Biochemist: The target is the phosphate-specific transport system accessory protein PhoU.

Target sequence: MTTDLRKIVTVMKASADLERIGDHAVSIAKSTIKVKGKKHDADIETAIAETALKVMDMVKEVLDAYVVLDAERAREIAARDTQIDAAAKNIYENCIEQMKQDPEIVLGGTNYMRISTYLERIGDYVTNISEWIIYLDSGEVVELNVHHKI

Starting binder sequence: MIFEALVAAFRVYREAAETGDEEGYEKALREVEERLEREAEETGDPEERREYYRSIRVVKSIRKILASFALLLVFLFR

Structural biologist: All structures and binding effects here are predictions, so experiments might show something different.

Biochemist: The first step puts Y13→D and R57→H into the binder. What happens?

Structural biologist: It underperforms the start in silico. On helix 1, D13 forms a salt bridge with target K60, which tyrosine only leaned against. On helix 3, however, H57 loses arginine's salt bridge to target E19, which may outweigh that gain. Neither mutation is kept.

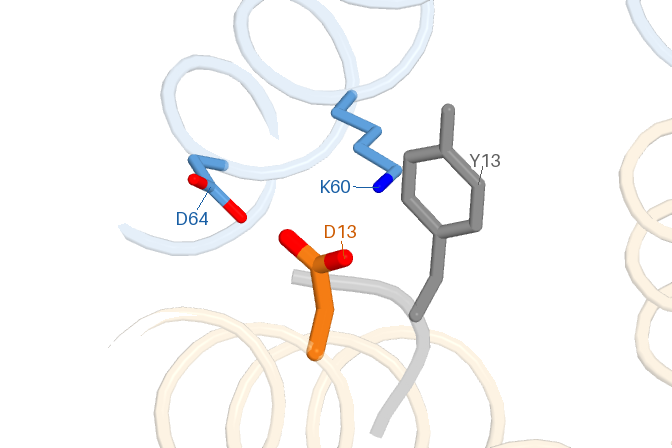
Y13→D near target K60 and D64, with the old binder overlaid on the new pose, the old side chain gray, the new orange and target residues blue. These views use one predicted model apiece and draw its polar contacts as dashes; the text counts only contacts that most of the models share.

Biochemist: What about L71→M and F75→P, both on helix 3?

Structural biologist: Predicted binding is far weaker. L71 lay against target A29 and I33, and F75 against target T32, V35, K36 and H40, but the variant cannot be placed reliably. Proline lacks a backbone amide hydrogen and probably disrupts the helix.

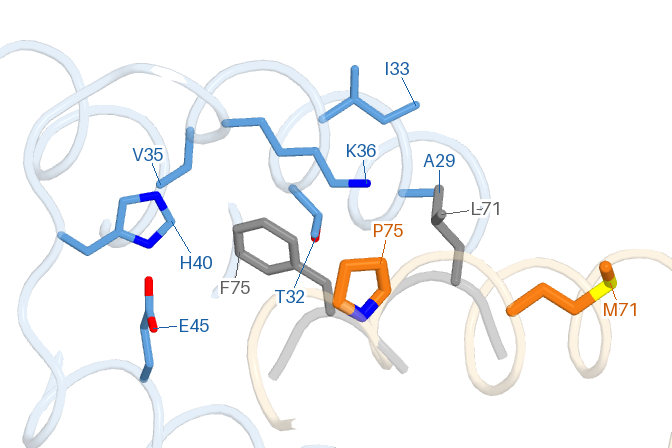
The site of F75→P and L71→M, with target A29, T32, I33, V35, K36 and H40.

Biochemist: And F10→M with L76→F?

Structural biologist: This pair outperforms the start in silico and becomes the best design so far. M10 keeps the helix 1 contact with target L63. Near the end of helix 3, L76 touched target E45, I48 and A49; F76 leaves A49 but adds target T32, V35, Y112 and I115. The larger ring plausibly fills this mostly hydrophobic pocket better, though the mutations are not tested apart.

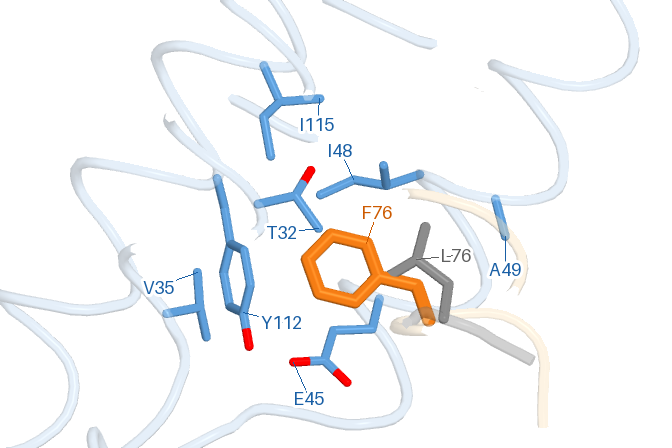
L76→F among target T32, V35, E45, I48, A49, Y112 and I115.

Biochemist: Building on that design, how do M10→N and R57→H fare?

Structural biologist: They are predicted to weaken binding. N10 trades target L63 for V67 and a hydrogen bond to D64, while binder R14 loses its salt bridge to that aspartate. H57 again gives up target E19. The new hydrogen bond seems too little compensation.

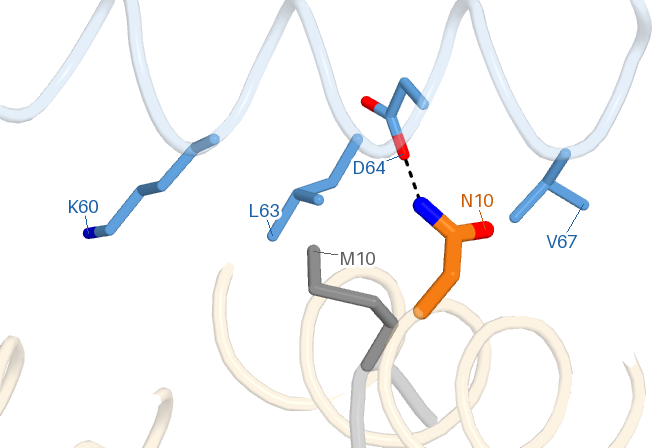
M10→N beside target K60, L63, D64 and V67.

Biochemist: What comes of R54→L and L72→K on helix 3?

Structural biologist: The variant underperforms badly in silico, with no dependable bound arrangement. R54 only grazed target M12, whereas L72 sat among target I28, I48, A49 and A52. Burying a charge in that nonpolar patch is the likelier problem.

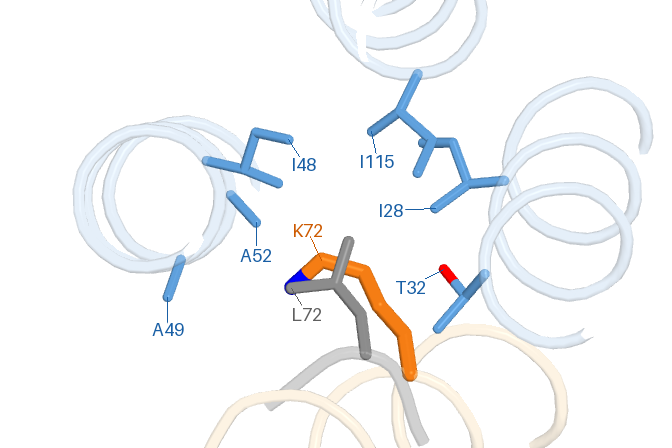
The site of L72→K, with target I28, I48, A49 and A52.

Biochemist: How about S68→F with F75→Q?

Structural biologist: That design is predicted to bind far more weakly. Midway along helix 3, S68 hydrogen-bonded to the backbone of target A25. F68 touches target A25, V26 and A29 but cannot make that bond, while Q75 adds one to the backbone of target T32. A small polar residue may suit the close approach at 68.

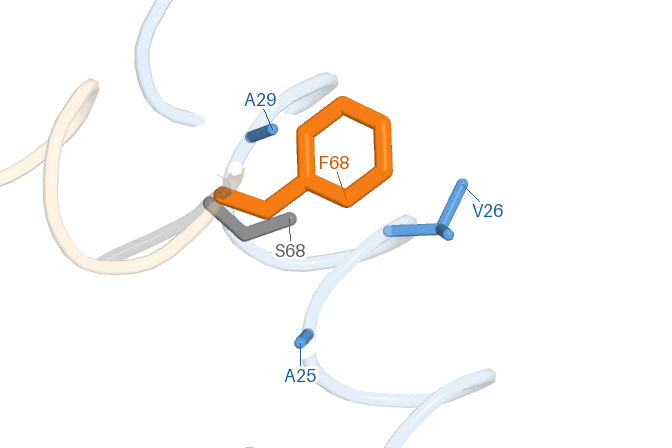
S68→F against target A25, V26 and A29.

Biochemist: What do R57→L and V58→I do?

Structural biologist: Together they underperform in silico. V58 merely brushed target S15 and L18, and I58 settles against S15, but L57 has no lasting target contact. Losing the charge pairing with target E19 is again a plausible cost.

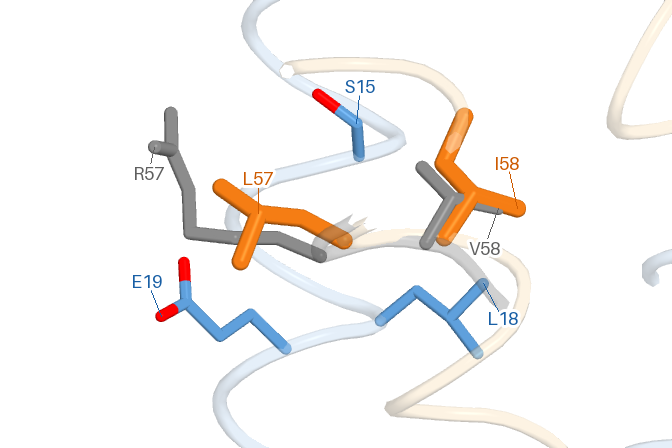
V58→I and R57→L near target S15, L18 and E19.

Biochemist: And V7→S with F69→G?

Structural biologist: Modelled binding is weaker. F69 reached from helix 3 into a hydrophobic pocket of target A25, A52, V55, M56, L119 and I122; glycine scarcely reaches M56. On helix 1, S7 gives up most of valine's contact with target V67. Both mutations remove nonpolar surface, so either could contribute.

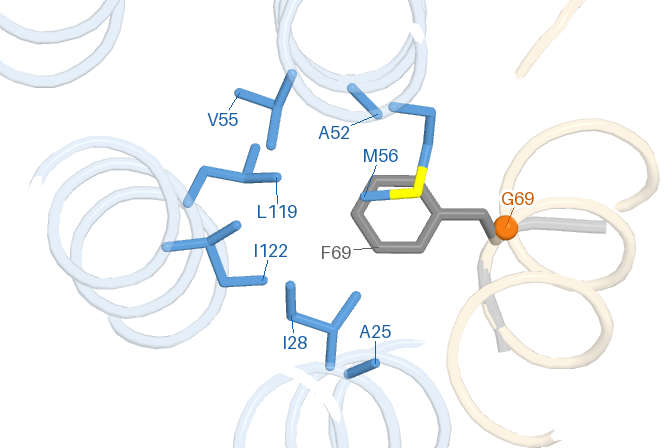
F69→G among target A25, A52, V55, M56, L119 and I122.

Biochemist: Suppose the step is V58→W and F76→M?

Structural biologist: It underperforms the best design so far in silico. W58 goes well beyond valine, contacting target A14, S15, L18, L63 and Y66 and hydrogen-bonding to S15. M76 keeps target E45, I48 and Y112 but loses T32, V35 and I115. Added contact at 58 apparently does not offset a less filled pocket at 76.

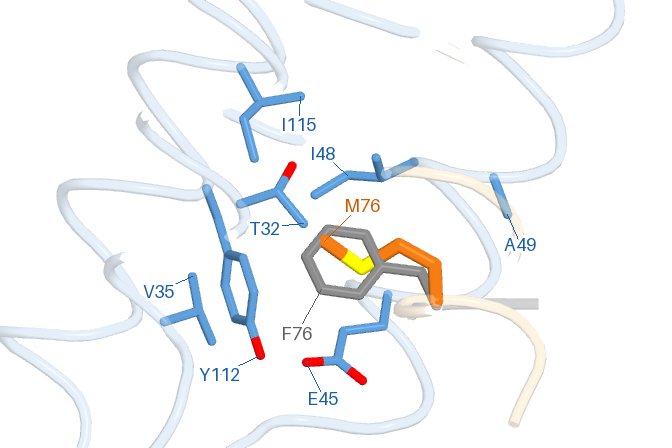
F76→M with target T32, V35, E45, I48, Y112 and I115.

Biochemist: What about R14→I and F76→D?

Structural biologist: The binder is predicted to hold on far more weakly. On helix 1, I14 touches target D64 without arginine's salt bridge. D76 loses the ring's pocket contacts and makes just a hydrogen bond from its backbone to target K36. A carboxylate probably fits poorly among hydrophobic residues and near target E45.

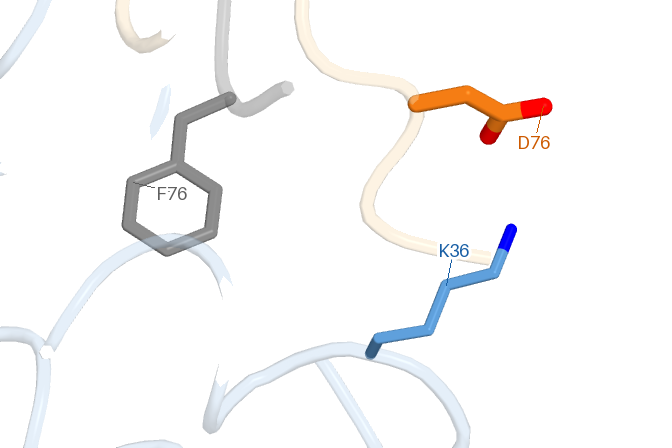
F76→D near target K36, with the old binder overlaid on the new pose.

Biochemist: And R14→V with I65→S?

Structural biologist: They underperform by a wide margin in silico, leaving the binder's placement uncertain. I65, on helix 3, rested against target I21, G22 and V59. Serine probably covers that patch poorly, and valine cannot replace the salt bridge from R14 to target D64.

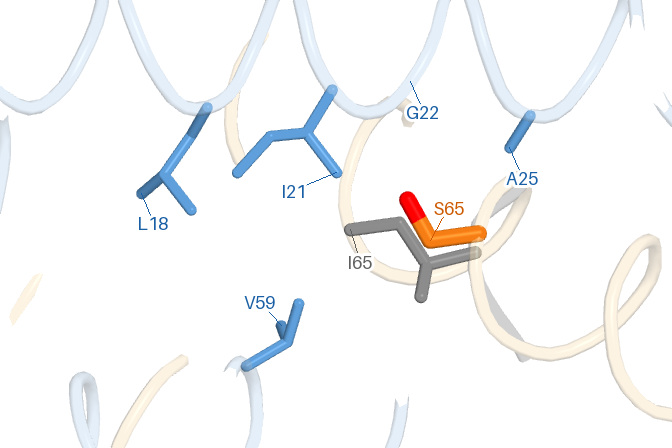
The site of I65→S, with target L18, I21, G22, A25 and V59.

Biochemist: How do R14→Q and F77→L compare?

Structural biologist: Predicted binding is about unchanged, and they are not kept. Q14 loses the salt bridge and only skims target K60 and D64. In the terminal loop, L77 keeps target A49 but loses L53. That salt bridge therefore looks dispensable, which points toward positions 76 and 65 in the previous two steps.

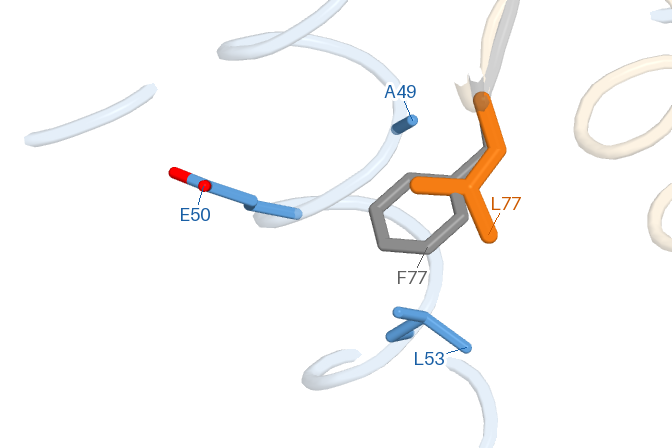
F77→L beside target A49, E50 and L53.

Biochemist: What follows from I2→L and F76→K?

Structural biologist: Much weaker binding is predicted. L2, early in helix 1, meets target V11 as isoleucine did. K76 retains only a faint contact with target E45, and binder F77 shifts toward target T32, V35 and E45. The pocket seems to welcome neither charge.

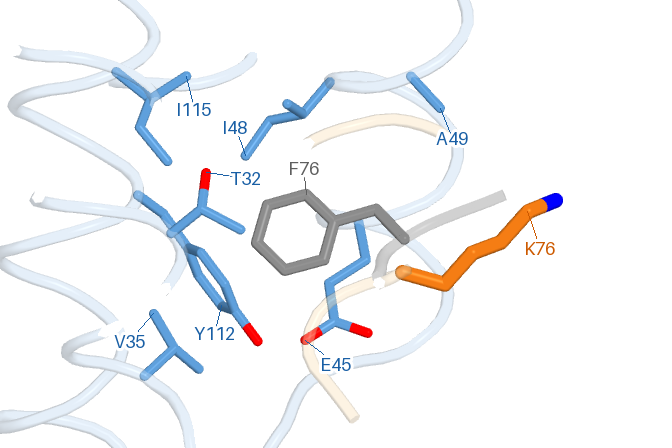
F76→K with target T32, V35, E45, I48, Y112 and I115.

Biochemist: What about F69→W and L73→I?

Structural biologist: That pair strongly underperforms in silico. W69 keeps most of the pocket and hydrogen-bonds to the backbone of target A52, but loses L119. I73, a helical turn away, keeps target L53 and loses A49. These modest contact changes do not explain so large a drop.

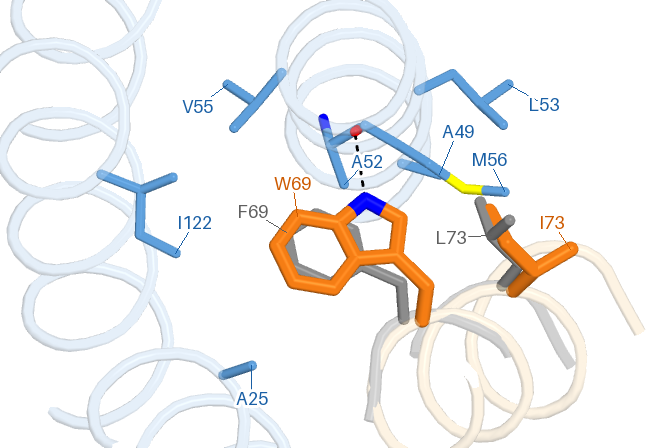
F69→W and L73→I among target A25, A49, A52, L53, V55, M56 and I122.

Biochemist: And I2→M with F76→I?

Structural biologist: The design is predicted to bind more weakly. M2 still meets target V11. I76 touches target E45, I48 and A49, like the original leucine, and misses T32, V35, Y112 and I115. This again suggests that the ring's reach matters.

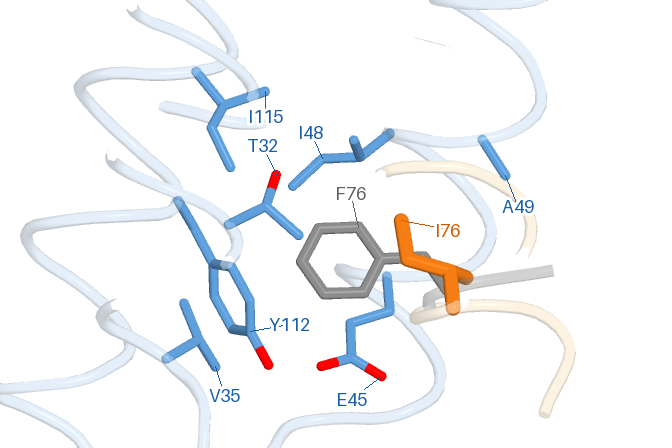
F76→I with target T32, V35, E45, I48, A49, Y112 and I115.

Biochemist: How does F69→M with F76→D turn out?

Structural biologist: It underperforms heavily in silico. M69 retains only target A52 and M56, D76 has no stable target partner, and binder S68 loses its hydrogen bond to target A25. Both hydrophobic pockets are probably left poorly filled.

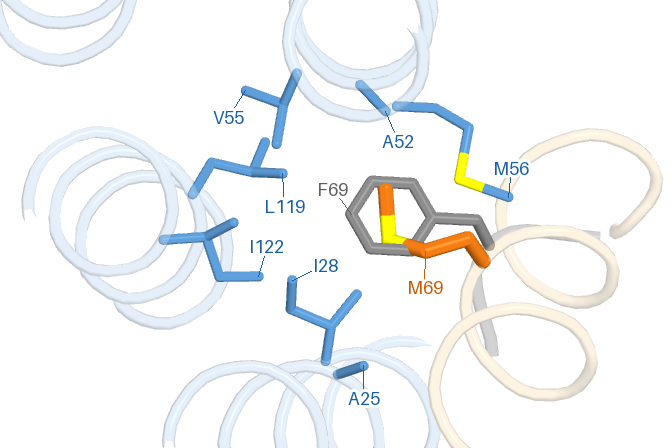
F69→M among target A25, A52, V55, M56, L119 and I122.

Biochemist: What happens with F69→D and L71→I?

Structural biologist: Computed binding is far weaker, and no trustworthy complex emerges. L71 lay against target T32 and I33, and isoleucine is at least similarly nonpolar. Putting a charge into the hydrophobic pocket that held F69 is the more likely cause.

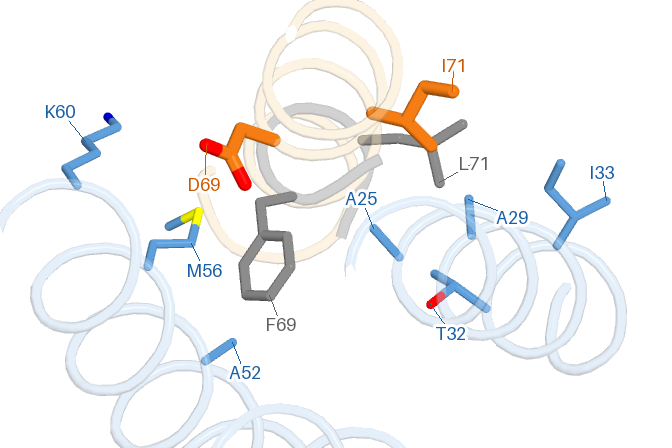
The site of F69→D and L71→I, with target A25, T32, I33, A52 and M56.

Biochemist: And Y13→L with L73→F?

Structural biologist: This design is predicted to bind more tightly, and both mutations are kept. L13 gives up tyrosine's contact with target K60. Where L73 touched target A49 and L53, F73 covers A52, L53 and M56, and binder F75 gains target I33. The ring plausibly extends the hydrophobic contact around F69, although its effect is not isolated.

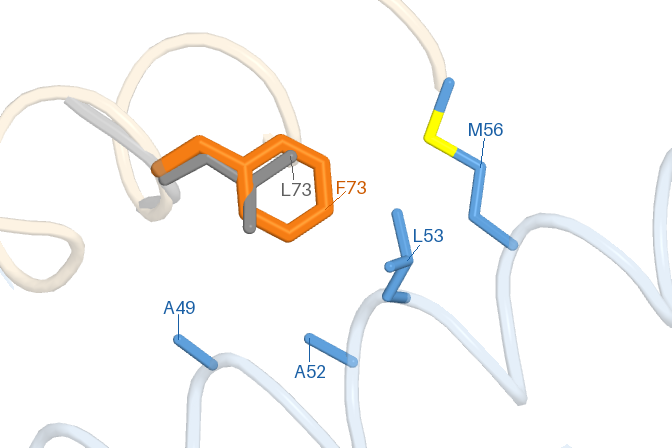
L73→F against target A49, A52, L53 and M56.

Biochemist: Which design is best overall?

Structural biologist: That one, carrying F10→M, Y13→L, L73→F and L76→F. It is predicted to bind far more tightly than the start, with a confidently modelled interface.

Final binder sequence: MIFEALVAAMRVLREAAETGDEEGYEKALREVEERLEREAEETGDPEERREYYRSIRVVKSIRKILASFALLFVFFFR

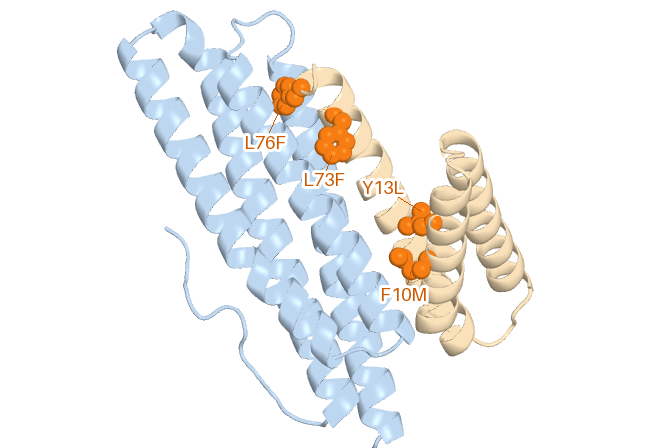
The whole final complex, with the target pale blue, the binder pale orange and side chains that differ from the start as orange spheres.

Biochemist: So what does this target want from a binder?

Structural biologist: The predictions favor a hydrophobic face on helix 3. That means phenylalanine at 69 toward target V55, M56 and L119, at 73 over target L53 and M56, and at 76 toward target I48, Y112 and I115, supported by aliphatic I65 and L72. They also favor keeping small, hydrogen-bonding S68 by target A25 and positive R57 opposite target E19. Helix 1 adds nonpolar contact with target L63, Y66 and V67, while its R14 salt bridge appears optional.

Because the mutations come in pairs, these preferences are inferences. The predictions argue against charges at 69, 72 or 76, a polar residue at 65, bulk at 68 and proline within helix 3. They also disfavor smaller side chains at 69 and 76, yet the variant with tryptophan at 69 underperforms too, so fit seems to matter more than size.